Q: The target is the head-tail connector protein: MAETELLDDVKEFMKIDGDEENVTVKSLVMAAKPFIYSKTNYRFDYFKDLEGKPMENAQALLALKMLCLHWYENREPVGSGELIAMSLNSMIIHLQIEYGGFDYAAI

The starting antibody Fv, numbered sequentially along each chain, is: VH: QVQLVQSGAEVKKPGSSVKVSCKASGYTFTDHFMHWVRQAPGQGLEWIGVIDPEDGNTAYNQKFKGRATITADKSTSTAYMELSSLRSEDTAVYYCARVYYSYDPSVMLFDVWGQGTLVTVSS VL: QIQLTQSPSSLSASVGDRVTITCSASSSINFFYWYQQKPGKAPKAWIYKASNLVSGVPSRFSGSGSGTDYTLTISSLQPEDFATYYCQQDQIPYVTFGGGTKVEIK

The two are predicted to dock like this:
């Protein structure tokens, strides 16, 4: 998925219109990708489809969007920094099972 | 090798404006957000704002909204911070700082800073 | 806006001493860092994600904490550790720094 397509997808999920918060949304995506990698061993911007075009695991994309929304909603002075949503936790566990043993160097 | 080189010290009168430049080298300018931070003499660090050099989008500390303008020029790999309606309390060293992004370790931090630009506002 | 309060504002210690600096946030935060600044120089990234040392930082430094309370510890103070240390939080995209802790060698 192209960087522009991902940004638009995340913004649509977060119900953000226009471009005035693009630096915020891009920053959230940049933080979410390595967070998911550290929890699951799933690396964004690595996998390709059968035609060699960039693609992402559908559950990883949803986890990224949910994490971005979670952090966006908790930016206020009294917000929480921890990931707590049960559905996001379920996706993290699924990705750990699917990718936890994946060897990026072997390919 | 990665460097941020800022413009020289400035002396300004109250009510005027200053524009500080920050020239990046040794990396792809548009791949990293650029922040501006200031430090008054004997005081701590105060965040001003951030720019994405790729598209020019910005965010500001509410304290500086309306007075600070951060811009970037992709063709010269240079970021700018302009502060208007200067007051004596704006006397400070102004820094640009790059955000480093990494998957491993999982970080977003200010890894490279400019040398600082002293702006003195005196009547 | 989240406020970061560092303690102490300054301290004097001898080479070899154990030094502890604290940073308290007004509410729970997501992203926490430490920076070292020597006089006349720009800050340097020192510790990220509360406890991870930036490459090249001596192992005598450590960081800990979560939620609202964070610490930076120097296990055996060295002359080159004379500096001011700042904590930093990021409520993306908004950044806040603590007031700093100046460490002076006796």
């Amino acid at each position: 998925m192209a960087e522009t397509e991902l940004l638009d997808d995340v913004k649509e999920f977060m119900k953000i219109d226009g471009d005035e918060e693009n630096v915020t949304v891009k920053s959230l995506v940049m933080a979410a990708k390595p967070f998911i990698y550290s929890k699951t061993n799933y690396r964004f911007d690595y996998f390709k489809d059968l035609e060699g075009k960039p693609m992402e695991n559908a559950q990883a994309l949803l986890a990224l969007k949910m994490l971005c929304l979670h952090w966006y909603e908790n930016r206020e002075p009294v917000g929480s920094g921890e990931l707590i949503a049960m559905s996001l936790n379920s996706m993290i566990i699924h990705l750990q099972i699917e990718y936890g043993g994946f060897d990026y160097a072997a390919i | 090798q990665v460097q941020l080189v800022q413009s020289g010290a400035e002396v300004k009168k109250p009510g005027s404006s200053v524009k500080v430049s920050c020239k990046a080298s040794g990396y792809t300018f548009t791949d990293h957000f650029m922040h501006w931070v200031r430090q008054a003499p004997g005081q701590g660090l105060e965040w001003i704002g951030v720019i994405d050099p790729e598209d020019g989008n910005t965010a500001y500390n509410q304290k500086f909204k309306g007075r600070a303008t951060i811009t970037a020029d992709k063709s010269t790999s240079t970021a700018y911070m302009e502060l208007s309606s200067l007051r004596s309390e704006d006397t400070a060293v102004y820094y640009c700082a790059r955000v480093y992004y990494s998957y491993d370790p999982s970080v977003m931090l200010f890894d490279v800073w400019g040398q600082g630009t002293l702006v003195t506002v005196s009547s | 806006q989240i406020q970061l309060t560092q303690s102490p504002s300054s301290l004097s210690a001898s080479v070899g001493d154990r030094v502890t600096i604290t940073c308290s946030a007004s509410s729970s935060i997501n992203f926490f860092y430490w920076y070292q600044q020597k006089p006349g120089k720009a800050p340097k990234a020192w510790i990220y994600k509360a406890s991870n040392l930036v490459s090249g930082v001596p192992s005598r430094f450590s960081g800990s904490g979560s939620g609202t309370d964070y610490t930076l510890t120097i296990s055996s103070l060295q002359p080159e550790d004379f500096a001011t240390y700042y904590c930093q939080q990021d409520q993306i995209p908004y950044v806040t720094f603590g007031g700093g802790t100046k460490v002076e060698i006796k």

A: All structures and outcomes here are a structural model's predictions, plausible but not confirmed by measurement.

Q: What does heavy F33W/S106T do?

A: Heavy F33, in CDR-H1, rests against target V23, K26, S27 and M30, while heavy S106, in CDR-H3, hydrogen-bonds to the backbone of target P34. Predicted binding is weaker, so the start remains the working design. No reliable pose emerges; either larger side chain might crowd the interface.

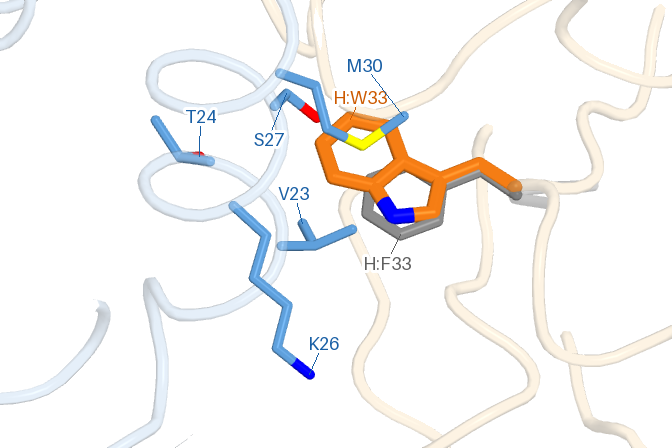
Heavy F33W overlaid on the earlier pose near target V23, K26, S27 and M30, with the old side chain gray, the new orange and the target blue. These views use one predicted model apiece and draw its polar contacts as dashes; only those that persist from model to model count as bonds in the text.

Q: And light Q91S?

A: This CDR-L3 glutamine lies against target R75. The mutation is computed to be favorable and enters the working design. Serine only grazes R75, so the contacts don't explain the gain.

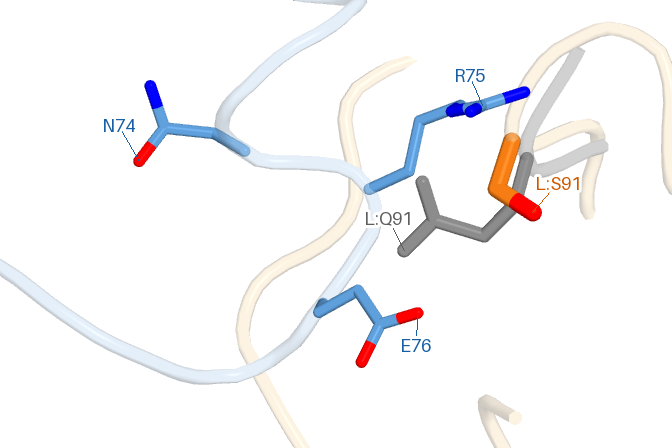
Light Q91S beside target R75.

Q: How does heavy F33L fare?

A: It removes the ring covering the target helix from V23 to M30. This design is a poorer predicted binder and is dropped. Its pose is uncertain, but leucine probably covers that surface less well.

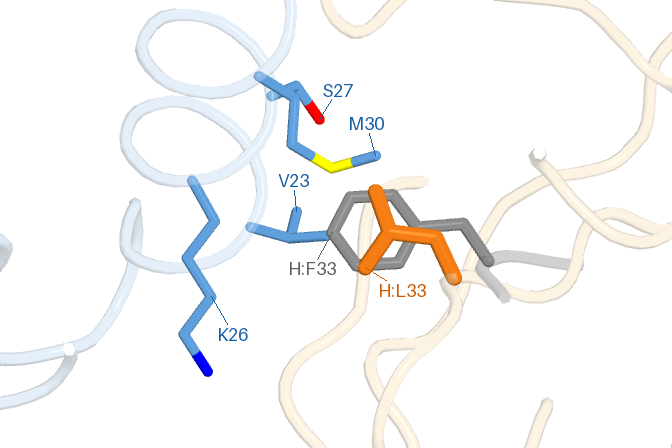
Heavy F33L with target V23, K26, S27 and M30.

Q: What about light S27L/P93S?

A: Light S27, in CDR-L1, has no lasting target contact, while light P93, in CDR-L3, meets target T24. Predicted binding is far weaker, and neither mutation stays. The model cannot place this design reliably. Losing proline's rigidity is a plausible cause, though not isolated here.

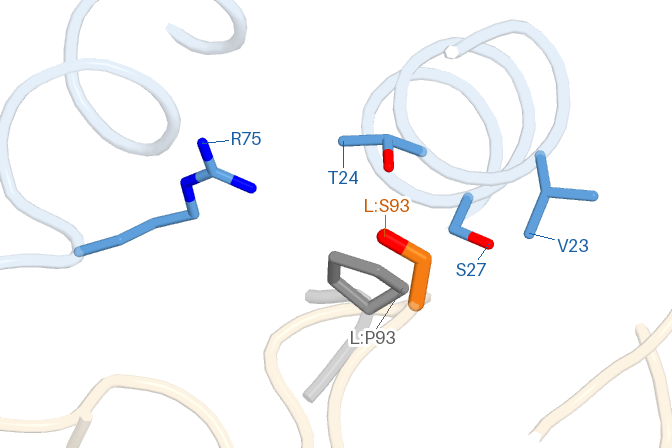
Light P93S overlaid on the earlier pose near target T24.

Q: And light P93N alone?

A: That replaces the same proline against target T24. It is computed to be strongly unfavorable, so proline remains. No dependable pose results, perhaps because the ring both provides contact and holds the loop in shape.

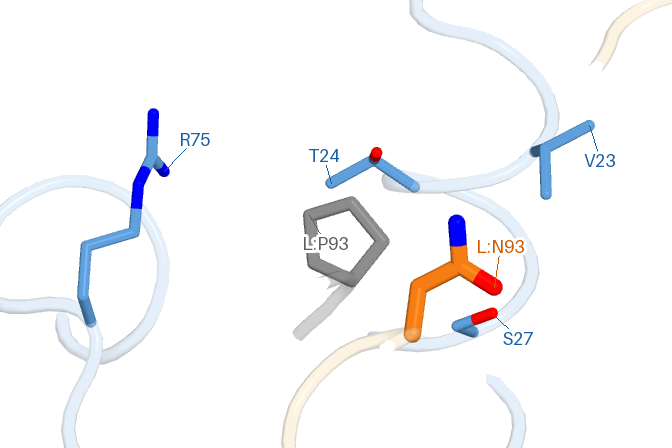
Light P93N beside target V23, T24 and S27.

Q: What happens with heavy V50L/light P93G?

A: Heavy V50, in CDR-H2, brushes target V23, and light P93 sits on target T24. The result is a much poorer predicted binder and is set aside. Its placement is unclear. Glycine may loosen CDR-L3, though the bulkier leucine could contribute.

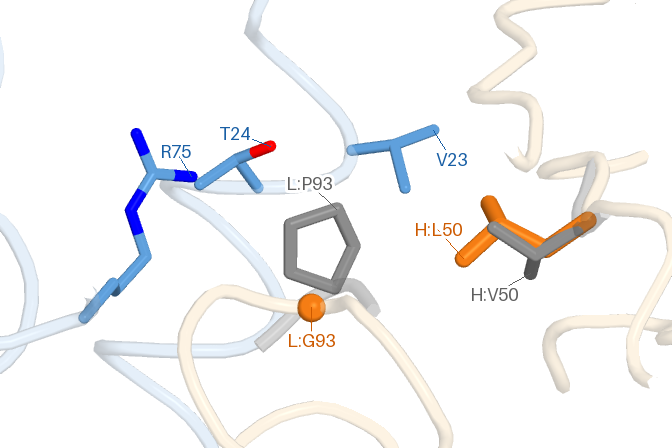
Heavy V50L/light P93G overlaid on the earlier pose near target V23 and T24.

Q: How about heavy D52M/light I92D?

A: Heavy D52 forms a salt bridge with target K26. Light I92 contacts target S27 and L28, and its backbone hydrogen-bonds to target R75. Predicted binding is much weaker, leaving the working design unchanged. There is no trustworthy pose, but losing a charge pair and putting a carboxylate beside leucine could both be costly.

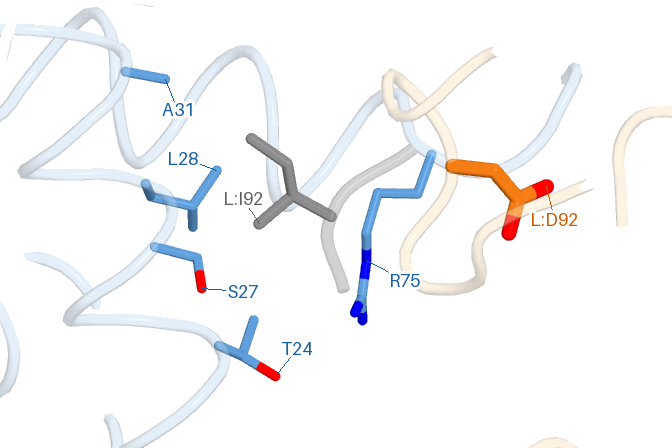
Light I92D overlaid on the earlier pose near target S27, L28 and R75.

Q: What does heavy Y101N/light S91N give?

A: Heavy Y101, in CDR-H3, lies across target M30 and P34; light S91 skims target R75. The pair is computed to be highly unfavorable and is discarded. The pose is unresolved. Small, polar asparagine may suit the nonpolar patch less than tyrosine does, although the mutations' effects can't be separated.

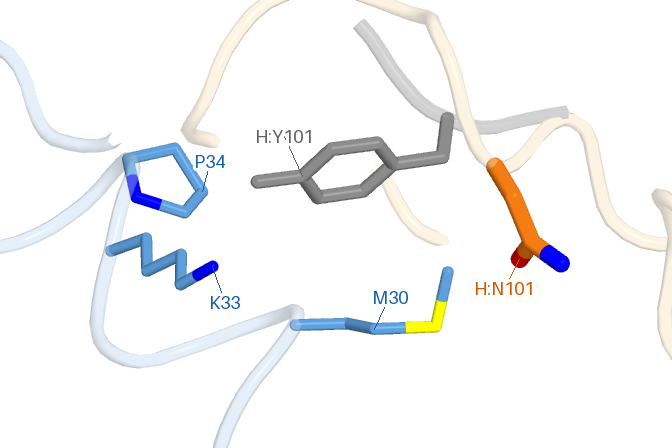
Heavy Y101N with target M30, K33 and P34.

Q: And heavy Y101D/S106T?

A: The tyrosine covers target M30 and P34, and the serine now only brushes P34. This is a far poorer predicted binder, so both original residues stay. No clear pose is found. A charge on that patch could be the problem, but threonine may share the blame.

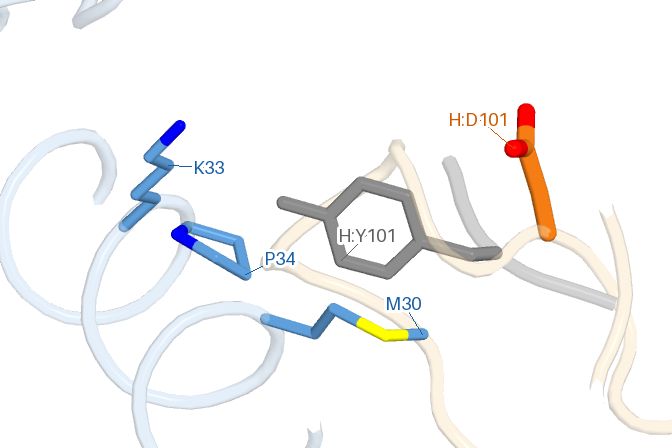
Heavy Y101D overlaid on the earlier pose near target M30 and P34.

Q: What about heavy Y103F/light F31Y?

A: Heavy Y103 nestles among target K33, P34, Y37 and F44; light F31, in CDR-L1, meets target A31 and W71. Predicted binding is far weaker, and the pair is dropped. One ring loses a hydroxyl and the other gains one in nonpolar surroundings, but without a reliable pose the cause stays open.

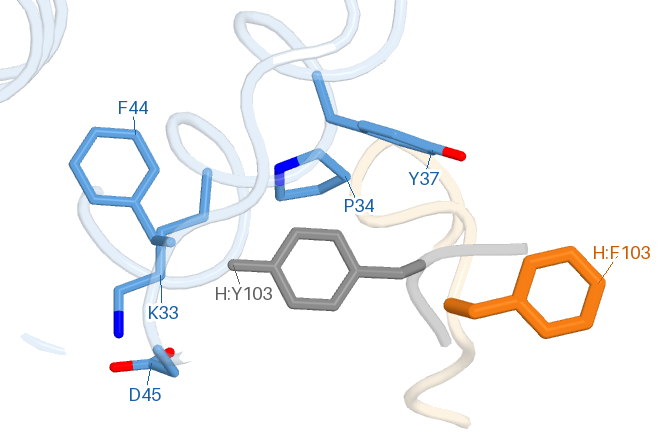
Heavy Y103F overlaid on the earlier pose near target Y37, F44 and D45.

Q: How does heavy Y103N/S106Y compare?

A: Both original residues reach target P34, the tyrosine also touching K33, Y37 and F44. Predicted binding is about the same, so the working design stands. Heavy N103 only skims target R43, F44 and D45, but heavy Y106 presses against P34. Heavy D104 gains a salt bridge with target R43, heavy V50 meets target V23, and light I2 reaches target P77. These contacts may offset the lost ring.

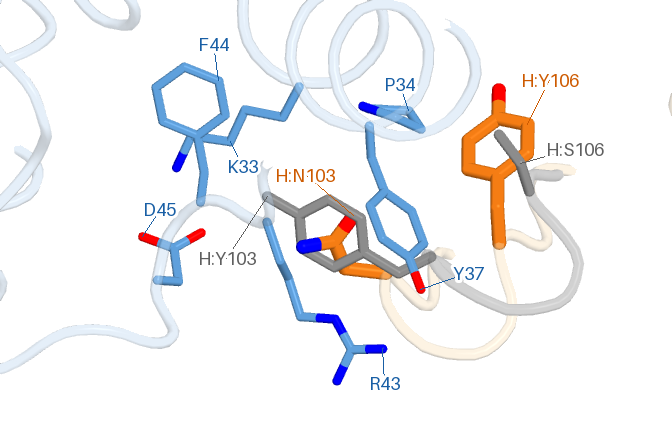
Heavy Y103N/S106Y with target P34, Y37, R43 and F44.

Q: What happens with heavy N57S/light S91L?

A: Heavy N57, in CDR-H2, lightly touches target D19, E20, N22 and V23; light S91 grazes target R75. This is a better predicted binder and becomes the working design. Heavy S57 settles against N22 and V23, hydrogen-bonding to the latter's backbone. Heavy V50 and D52 also meet V23, and heavy D55 hydrogen-bonds to N22. Light L91 still hardly reaches R75. The smaller serine may let CDR-H2 sit closer, though neither mutation is tested alone.

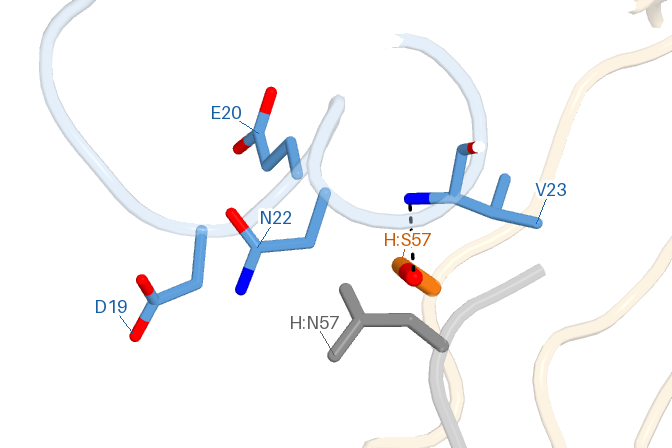
Heavy N57S beside target D19, E20, N22 and V23.

Q: And heavy S57N/S106F?

A: Heavy S57 holds target N22 and V23, while heavy S106 brushes target P34. Predicted binding is essentially unchanged, and both serines stay. Asparagine hydrogen-bonds to the backbone of target D19, phenylalanine covers P34, and heavy D104 meets target Y37. However, heavy F33 loses target K26 and heavy D55 loses its bond to N22, so gains and losses may cancel.

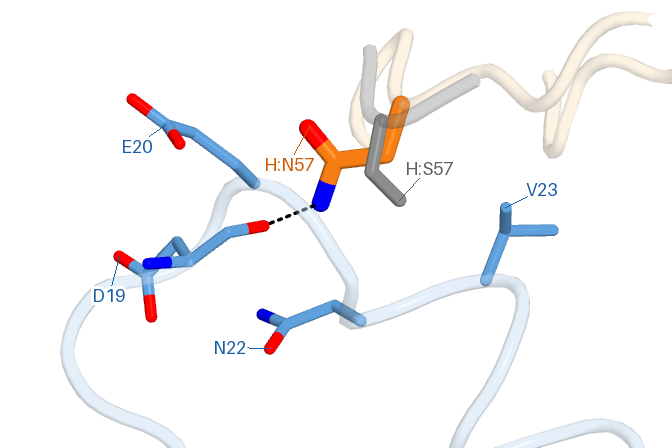
Heavy S57N with target D19, N22 and V23.

Q: What does heavy F33W/S57G do?

A: The phenylalanine spans target V23, K26, S27 and M30; the serine bonds to V23's backbone. Replacing them is computed to be very unfavorable, so both remain. The pose is uncertain, but tryptophan may be too large, and glycine offers no side chain for contact.

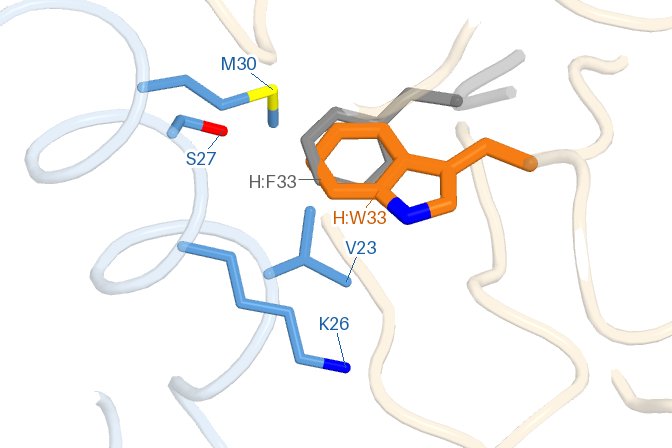
Heavy F33W near target V23, K26, S27 and M30.

Q: How about heavy D55Q?

A: This CDR-H2 aspartate pairs with target K26 and hydrogen-bonds to target N22. Predicted binding is much weaker, and aspartate is kept. No dependable pose emerges. Glutamine is longer and neutral, so it forfeits the salt bridge, which is the likely reason.

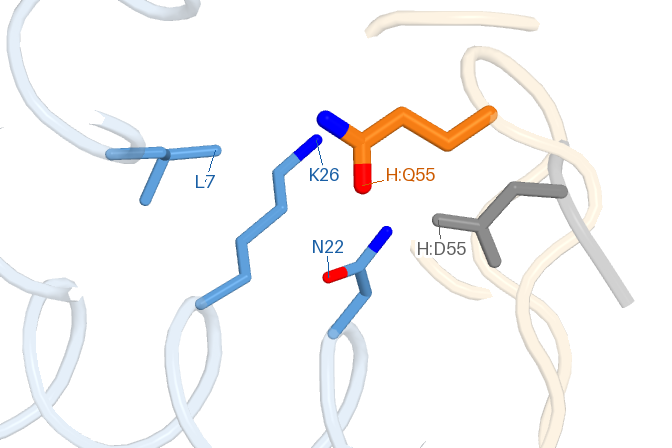
Heavy D55Q beside target N22 and K26.

Q: What about light L91Q/I92P?

A: Light L91 skims target R75, and light I92 contacts target S27, L28, A31 and W71. Predicted binding is stronger, and both mutations join the working design. Glutamine hydrogen-bonds to R75's backbone, while proline keeps S27 and A31. The new bond or a stiffer loop may outweigh the lost contacts.

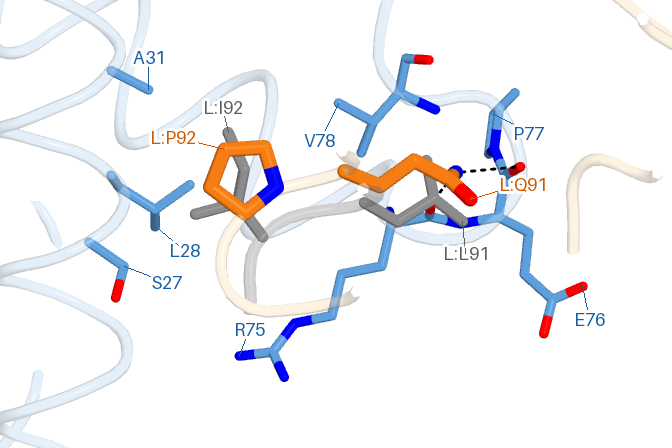
Light L91Q/I92P with target S27, A31 and R75.

Q: And heavy P105L/light Q91E?

A: Heavy P105, in CDR-H3, makes no consistent target contact; light Q91 bonds to the backbone of target R75. The pair is computed to be favorable and is carried forward. Leucine finds no steady contact either, and glutamate only brushes R75, so the contacts don't explain it. Longer-range attraction to the arginine or a changed loop shape is possible.

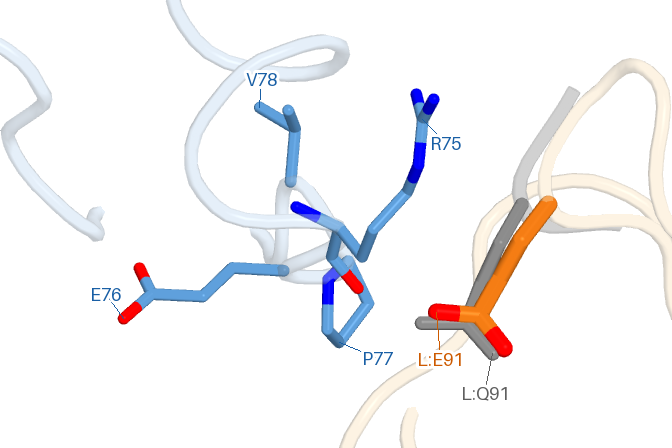
Light Q91E near target R75, E76 and P77.

Q: Which design is best overall?

A: The one that differs from the start by heavy N57S/P105L and light Q91E/I92P. It is a far better predicted binder, with a confidently modelled interface: VH: QVQLVQSGAEVKKPGSSVKVSCKASGYTFTDHFMHWVRQAPGQGLEWIGVIDPEDGSTAYNQKFKGRATITADKSTSTAYMELSSLRSEDTAVYYCARVYYSYDLSVMLFDVWGQGTLVTVSS VL: QIQLTQSPSSLSASVGDRVTITCSASSSINFFYWYQQKPGKAPKAWIYKASNLVSGVPSRFSGSGSGTDYTLTISSLQPEDFATYYCQQDEPPYVTFGGGTKVEIK

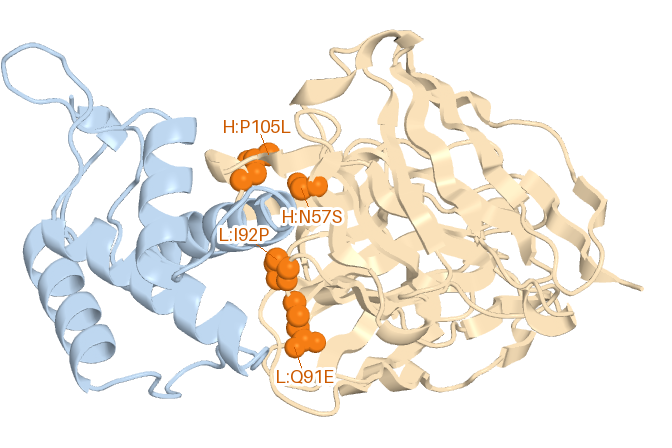
The final complex, with the target pale blue, the binder pale orange and side chains differing from the start as orange spheres.

Q: What does this target want from a binder?

A: The predictions favor aromatic and nonpolar cover along the target's helical face: heavy F33 from V23 to M30, heavy Y101 and M108 around M30, and light F31 on A31. Heavy Y103 covers target P34, Y37 and F44, though a ring at heavy 106 may compensate for its loss.

They also favor acidic heavy D52 and D55 at target K26, heavy D104 at target R43, and a small hydrogen-bonding serine at heavy 57. In CDR-L3, prolines at light 92 and 93 suit target S27 and T24, while light 91 accepts varied side chains.

They argue against replacing light P93, neutralizing heavy D55 or putting leucine at heavy 33. Paired mutations also caution, less directly, against tryptophan there, small polar residues at heavy 101, methionine at heavy 52 and aspartate at light 92.